Scientist: What surface does the binder cover on this thiol-disulfide isomerase, or thioredoxin, from Chitinophaga arvensicola?

Target: MTYLNQQLYKSMSNALPDKTHLFNNMADTTSDILQVLGAKYKGNVVYVDYWAPWCVPCMQEMRQSALLKNNFNNKPVIFLYLAIHCDQDSWEKTIKREQIKGEHYLVSDKEFDLLNKRINIIGIPRYMLIDKSGTITQTNAPRPSDLENISTAISQLLNQ

Starting minibinder: QYLFIFEVFKKNPEIKKKFQKEMFEIMFEDEDNYPNEYFLVEEDGKIILKVIYEDEVKEEELS

Predicted structure:
């Protein structure tokens, strides 16, 4: 029964996973979204993942991220997913099918253009670290599959 | 002749929509068989999406 139930649940899941929050439209035209979200998550280390539903290497990294999340379970670490260059429908469908736990923000084109003047993302996936005060400490942080390096970097920020 | 995807998107909203739709359909339809590579090239004044699998290449004109 348990094995069959797990197979049926996996194949039929269209619900959001636990501890998962989807939102957007938090910035005005004069503030970039990283400043807004840095303030929102103050007190936490924030690991930022820039992605899109059409990005194959992004999906491959997300499917490997469970170990990283397990390393920081119950620690003040926010896994923040910034979806860019995609629409609401593809964004929601991908998160549900892939069961991607964490904080998810849909970045509008306008928000991305403003943000990218400062951080200059030319491709995805891209990763960033924000410390507990909301300061960006790495604009090109290790990816989830580089587990030792990213775990060390997050732990260092937690101990500051 | 490889094009930077984000620069194409900035200059070509219609091509961006076609790219997003085509790639999402490919990836959402078969979650266990993603392409090895995908990229945009300019050929004969046209912007072509190339999608590379292990033993197959698929192309779609976006322009």
């Amino acid at each position: 029964m348990t094995y069959l139930n797990q197979q049926l649940y996996k194949s039929m899941s269209n619900a959001l996973p636990d501890k998962t929050h989807l939102f957007n439209n938090m910035a005005d035209t004069t503030s970039d979204i990283l400043q807004v979200l840095g303030a929102k998550y103050k007190g936490n280390v924030v690991y930022v993942d820039y992605w899109a539903p059409w990005c194959v290497p992004c999906m491959q990294e997300m499917r490997q991220s469970a170990l990283l999340k397990n390393n920081f379970n119950n620690k003040p670490v926010i896994f923040l997913y910034l979806a860019i260059h995609c629409d609401q429908d593809s964004w929601e469908k991908t998160i549900k099918r892939e069961q991607i736990k964490g904080e998810h923000y849909l970045v509008s084109d306008k928000e991305f253009d403003l943000l990218n003047k400062r951080i200059n993302i030319i491709g995805i996936p891209r990763y960033m670290l924000i410390d507990k005060s909301g300061t960006i400490t790495q604009t090109n942080a290790p990816r989830p599959s580089d587990l030792e390096n990213i775990s060390t970097a997050i732990s260092q920020l937690l101990n500051q | 002749q490889y094009l930077f995807i984000f620069e194409v998107f900035k200059k070509n909203p219609e091509i961006k929509k076609k790219f997003q739709k085509e790639m999402f359909e490919i990836m959402f339809e078969d979650e266990d068989n993603y392409p090895n590579e995908y990229f945009l090239v300019e050929e004969d004044g046209k912007i072509i999406l190339k999608v590379i699998y292990e033993d197959e290449v698929k192309e779609e004109e976006l322009s």

Colleague: It covers target Trp54 and Val56, a largely nonpolar patch around Ile84, His85 and Ile122, and a charged flank bearing Arg63, Lys93, Arg97 and Glu98. The structures are computer models, and every effect on binding is a prediction drawn from them, not a measurement.

Scientist: What happens when the binder carries Leu3→Glu + Tyr34→Leu + Asn36→Leu?

Colleague: The variant is predicted to weaken binding. Binder Tyr34, in a loop, lies against target Val56, Met59 and Arg63 and hydrogen-bonds to Arg63 and Glu98. Leucine keeps none of this, probably outweighing Glu3's new contact with target Ile122. Position 36 stays unengaged.

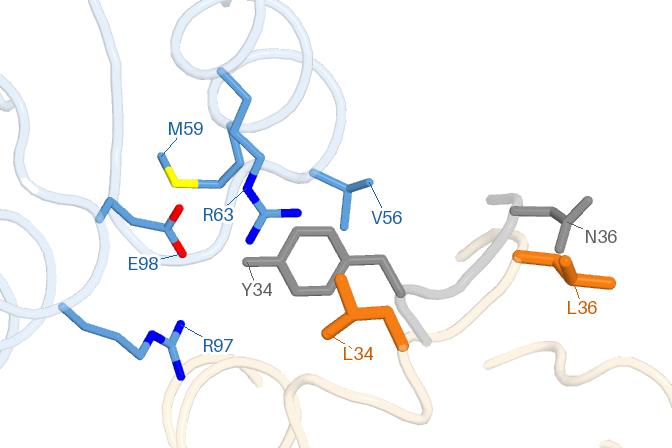
Tyr34→Leu and Asn36→Leu near target Val56, Met59 and Arg63, with old side chains gray, new ones orange and target residues blue. Only one of the repeated predictions is pictured each time, with dashes for its possible hydrogen bonds; some don't hold up in repeat predictions, and the text doesn't count them.

Scientist: And Leu3→Glu + Gln20→Leu + Phe24→Asp?

Colleague: That is predicted to be harmless, without being an advance, so the starting design remains the current lead. In the binder's second helix, Asp24 trades ring packing for a hydrogen bond to target Ser90 and a salt bridge to Lys93. Leu20 loses a hydrogen bond to target His85 but rests against it. Gains and losses may cancel.

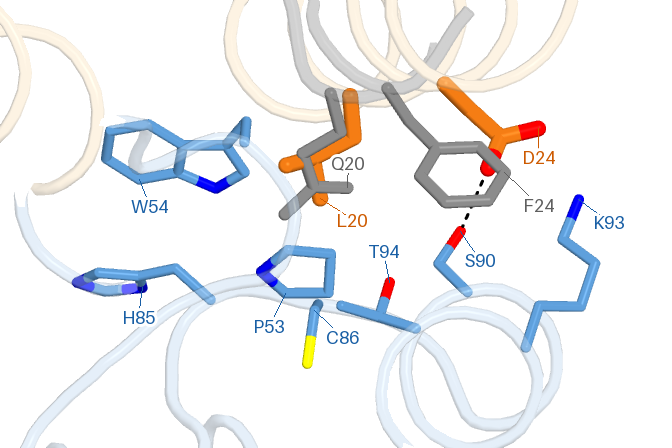
Phe24→Asp and Gln20→Leu beside target His85, Ser90 and Lys93.

Scientist: What about Phe24→Asp + Met27→Glu + Phe28→Pro?

Colleague: The modelled interface deteriorates sharply, and no reliable bound arrangement emerges. Binder Met27 normally covers target Trp54, Val56 and Met59, an unlikely home for a charge. Proline may also distort the helix.

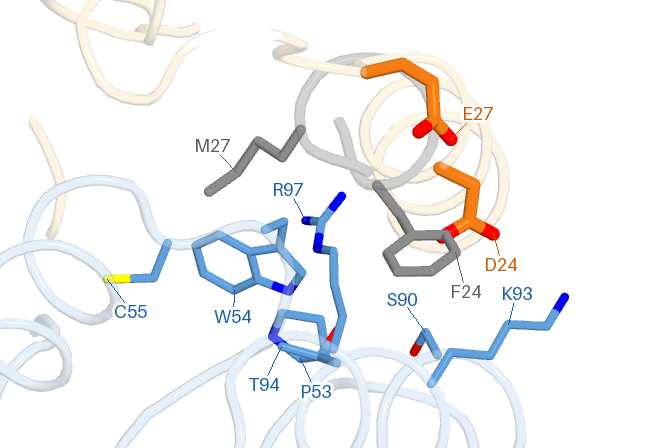
Met27→Glu and Phe24→Asp overlaid on the current lead's pose, near target Trp54 and Lys93.

Scientist: Phe19→Ile + Gln20→Met + Phe24→Arg?

Colleague: This is predicted to be very harmful, leaving the binder's placement uncertain. Its Phe19 and Gln20 ordinarily touch target Trp54, and Arg24 might be repelled by target Lys93, but the cause is unresolved.

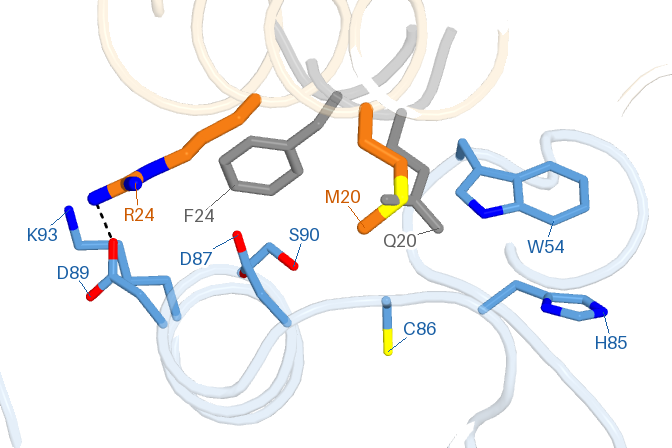
Phe24→Arg and Gln20→Met near target Trp54, His85 and Lys93.

Scientist: How does Lys16→Leu + Phe19→Ile + Tyr38→Ser fare?

Colleague: It is predicted to weaken binding greatly. Tyr38, on the binder's first strand, packs against target Trp54 and Val56 and hydrogen-bonds to their backbone; serine hardly reaches them. Leu16 forfeits lysine's salt bridge to target Asp109 and hydrogen bond to His85, while Ile19 still touches Trp54.

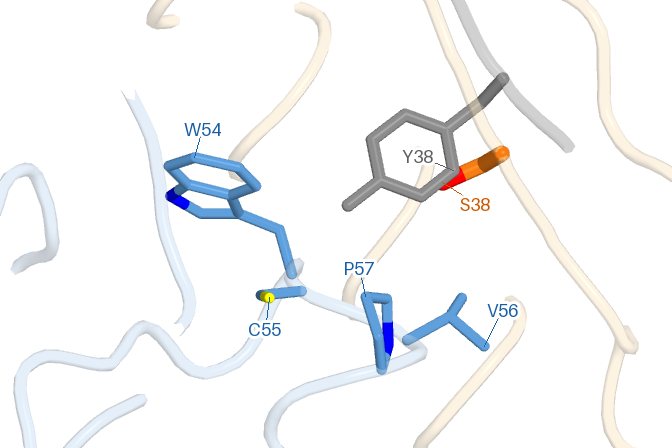
Tyr38→Ser beside target Trp54 and Val56.

Scientist: Take Phe9→Asp + Phe19→Met + Phe24→His.

Colleague: The modelled interface deteriorates badly, with no trustworthy docking. Three binder phenylalanines go at once, including Phe9, which lies against target Trp54 and His85. Losing so much nonpolar surface is a plausible explanation.

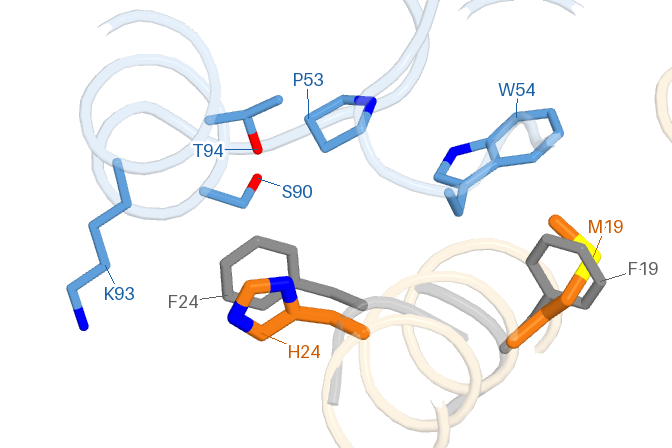
Phe24→His and Phe19→Met superimposed on the current lead's pose, near target Pro53 and Trp54.

Scientist: And Phe19→Glu + Phe28→Trp + Glu31→Lys?

Colleague: Those are predicted to be severely harmful, and again the model cannot place the binder with confidence. Glu19 would put charge beside target Trp54, while Lys31 would turn a salt bridge with target Arg97 into possible repulsion.

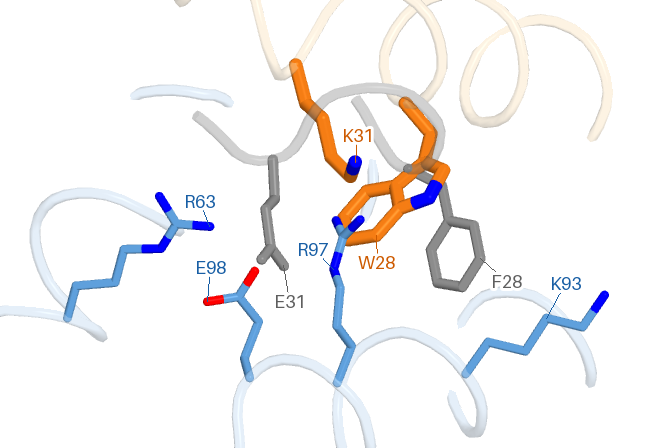
Glu31→Lys and Phe28→Trp laid onto the current lead's pose, near target Lys93 and Arg97.

Scientist: What follows from Met23→Val + Phe28→Tyr + Tyr38→Met?

Colleague: The variant is predicted to weaken binding substantially. Binder Val23 still meets target Trp54, and Tyr28 still meets Lys93 and Arg97, though its backbone hydrogen bond disappears. The clearest loss is at binder position 38, where methionine lacks the hydroxyl and only grazes the target.

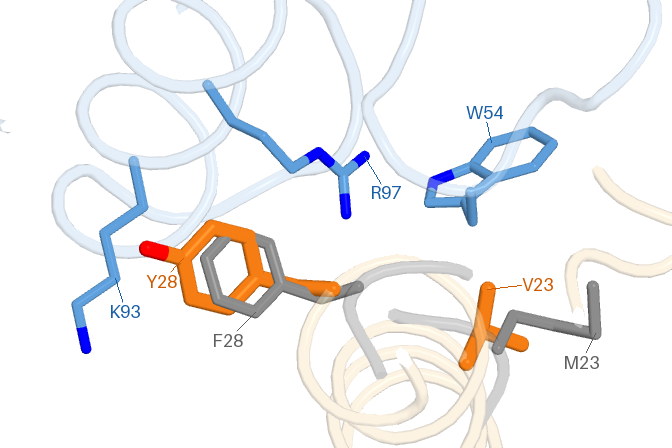
Phe28→Tyr and Met23→Val beside target Trp54, Lys93 and Arg97.

Scientist: Consider Phe6→Tyr + Glu29→Ile + Glu31→Arg.

Colleague: The modelled interface deteriorates markedly. Phe6, in the binder's first helix, nestles among target Ile84, Ile121, Ile122 and Ile124. Tyrosine retains only Trp54 and His85, suggesting its hydroxyl fits that greasy pocket poorly. Binder Arg31 pairs with target Glu98 but approaches two positive arginines, and position 29 has little contact to lose.

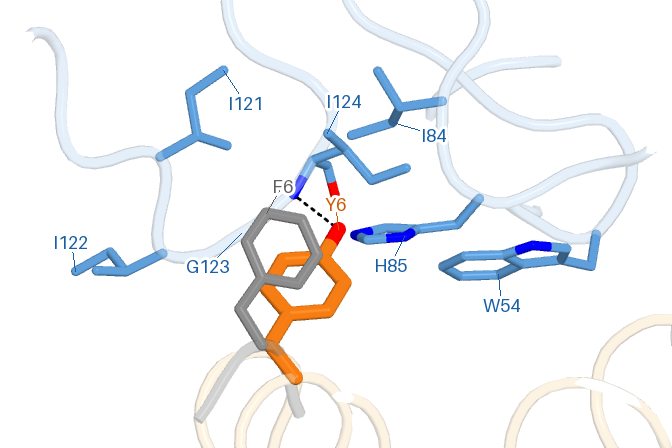
Phe6→Tyr among target Trp54, Ile84, His85 and Ile122.

Scientist: Tyr2→Met + Pro13→Lys + Glu31→Pro?

Colleague: That is predicted to be helpful, and it becomes the current lead. In the binder's loop, Pro31 keeps the backbone hydrogen bond to target Arg63 and the packing on Arg97. It gives up a salt bridge but escapes the like charge of target Glu98, and may stiffen the loop. Neither Met2 nor Lys13 steadily touches the target, so contacts alone cannot assign the gain.

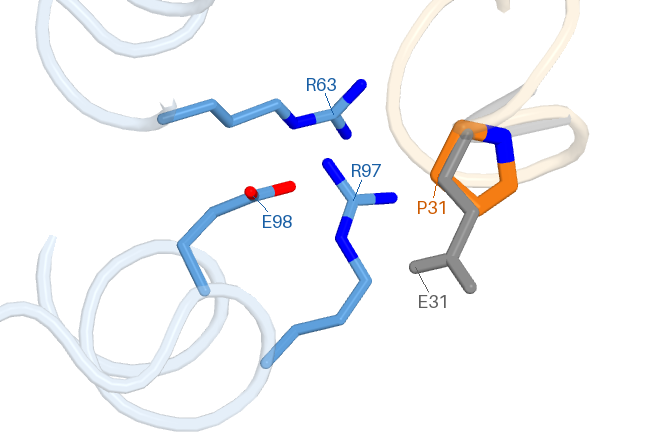
Glu31→Pro near target Arg63, Arg97 and Glu98.

Scientist: On that background, what of Phe24→Met + Phe28→Leu + Tyr34→Phe?

Colleague: They are predicted to weaken binding considerably. Binder Phe34 preserves the ring's packing but, without a hydroxyl, loses the hydrogen bonds to target Arg63 and Arg97. Met24 and Leu28 both lose touch with target Lys93, which may add to the cost.

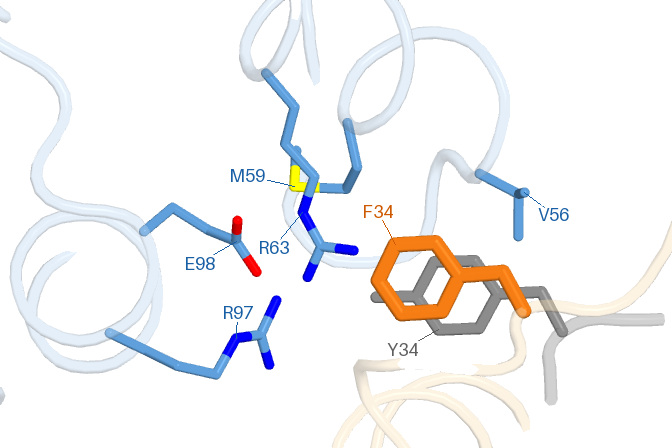
Tyr34→Phe beside target Val56, Arg63 and Arg97.

Scientist: And Pro31→Glu + Tyr34→Leu + Tyr38→Pro?

Colleague: The modelled interface deteriorates. Binder Glu31 restores the salt bridge to target Arg97, apparently too little to offset replacing both tyrosines. Leu34 touches target Met59 and Arg63 without hydrogen bonding, and Pro38 merely brushes Val56.

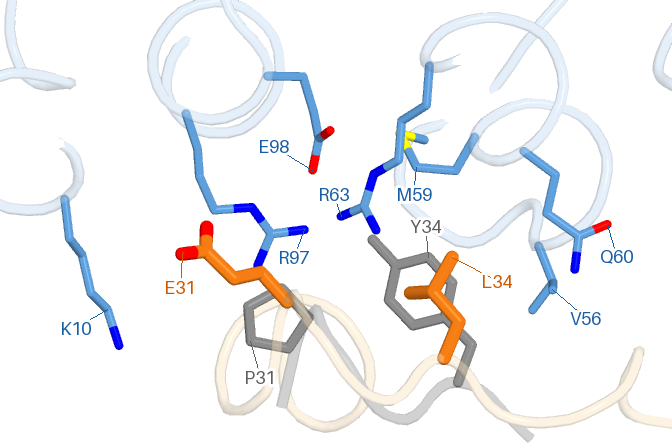
Tyr34→Leu and Pro31→Glu near target Met59, Arg63 and Arg97.

Scientist: How about Lys11→Glu + Phe24→Asp + Tyr38→Asn?

Colleague: This is predicted to be harmful. Binder Asn38 keeps one backbone hydrogen bond, to target Trp54, but no longer packs against that residue. Asp24 bonds to target Ser90, yet sits near negative Asp87 and lacks its earlier Lys93 salt bridge. Position 11 stays off the interface.

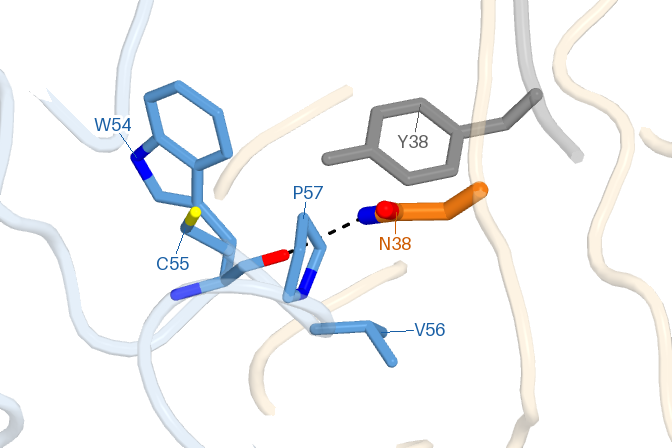
Tyr38→Asn beside target Trp54 and Val56.

Scientist: Lys16→Asn + Phe28→Gln + Tyr34→Gly?

Colleague: The variant is predicted to weaken binding strongly. Glycine removes all steady contact at binder position 34. Asn16 loses target His85 and holds Asp109 by only a hydrogen bond, while Gln28 exchanges packing for a hydrogen bond to target Arg97.

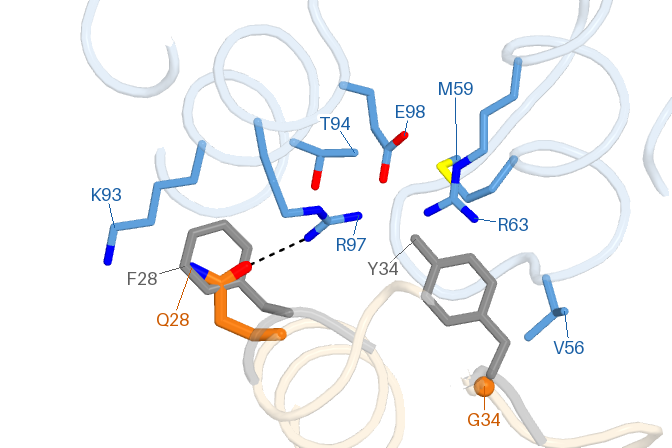
Tyr34→Gly and Phe28→Gln near target Arg63, Lys93 and Arg97.

Scientist: What does Leu3→Glu + Phe28→Glu + Glu60→Ile do?

Colleague: The modelled interface improves, making this the current lead. Binder Glu28 keeps packing against target Arg97 and adds a salt bridge, a natural match for that positive side chain. Glu3 touches target Ile122 and forms a backbone-to-backbone hydrogen bond with it, while binder Met2 settles against target Trp54, Gly123 and Ile124. Ile60 makes no steady contact. Any of the three mutations could contribute.

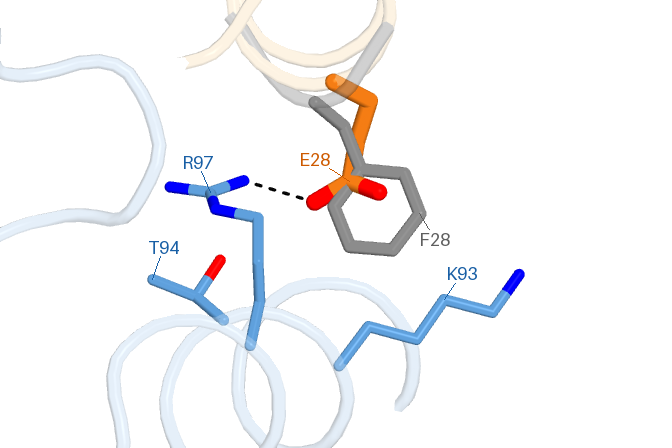
Phe28→Glu beside target Lys93, Thr94 and Arg97.

Scientist: From there, Phe24→Asn + Met27→Val + Tyr38→Ser?

Colleague: That is predicted to be highly harmful. All three smaller side chains scarcely reach the target, probably leaving Trp54 and Val56 poorly covered. Binder Glu28 also switches from target Arg97 to Lys93.

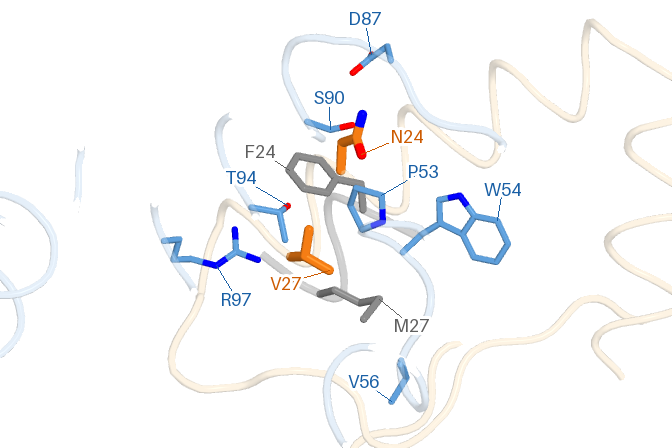
Phe24→Asn and Met27→Val near target Pro53, Trp54 and Val56.

Scientist: And Glu3→Asp + Phe9→Met + Gln20→Asp?

Colleague: The modelled interface deteriorates steeply. Binder Asp20 gains hydrogen bonds to target Ser90 and the Asp87 backbone, but leaves His85 and nears Asp87's negative charge. Binder Lys16 also loses its His85 hydrogen bond. Asp3 keeps the backbone bond to target Ile122 without the packing, and Met9 retains phenylalanine's partners. A looser hold around His85 may be responsible.

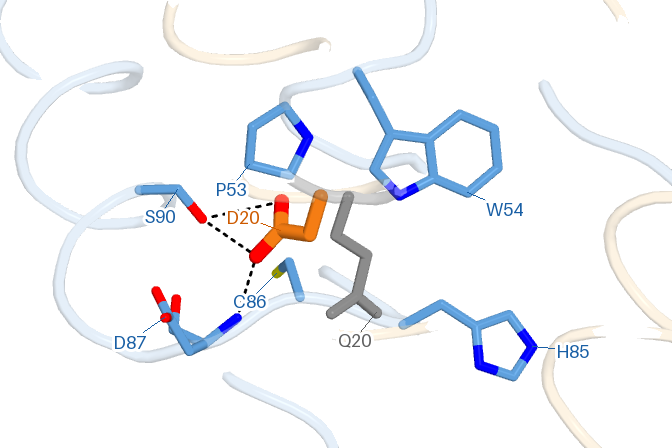
Gln20→Asp near target His85, Asp87 and Ser90.

Scientist: Which design comes out best overall?

Colleague: The one carrying Tyr2→Met + Leu3→Glu + Pro13→Lys + Phe28→Glu + Glu31→Pro + Glu60→Ile. It is predicted to strengthen binding over the start, and its interface is modelled with confidence.

Final binder: QMEFIFEVFKKNKEIKKKFQKEMFEIMEEDPDNYPNEYFLVEEDGKIILKVIYEDEVKEIELS

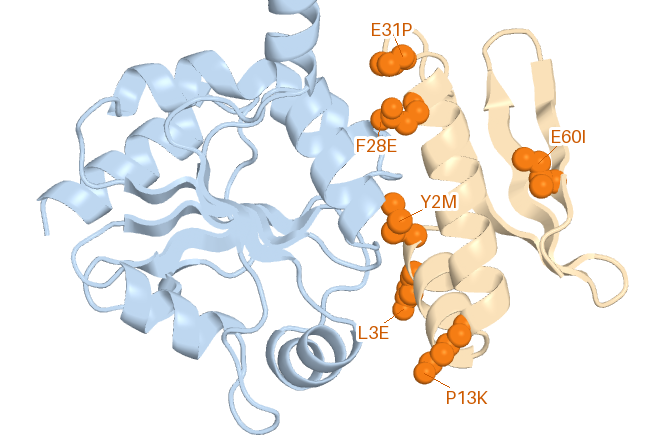
The whole final complex, with the target pale blue, the binder pale orange and side chains differing from the start as orange spheres.

Scientist: What does this target want from a binder?

Colleague: The predictions favor surrounding target Trp54 with large nonpolar side chains: binder Met2, Phe6, Phe9, Phe19, Met23 and Met27, with Phe6 also filling the isoleucine pocket. They favor tyrosines at binder positions 34 and 38, combining packing with hydrogen bonds; every variant replacing either fares worse. Binder Lys16 and Gln20 suit target His85, with the lysine also pairing with Asp109. Glu28 and Pro31 suit target Arg97, and Glu3 fits alongside target Ile122. Binder Phe24 stays, though aspartate is tolerated in one combination.

They disfavor shrinking the tyrosines or Met27, adding polarity at binder positions 6, 9, 19 or 27, and bringing like charges near target Asp87 or Arg97. Because the mutations come in groups, each single-position preference remains an inference.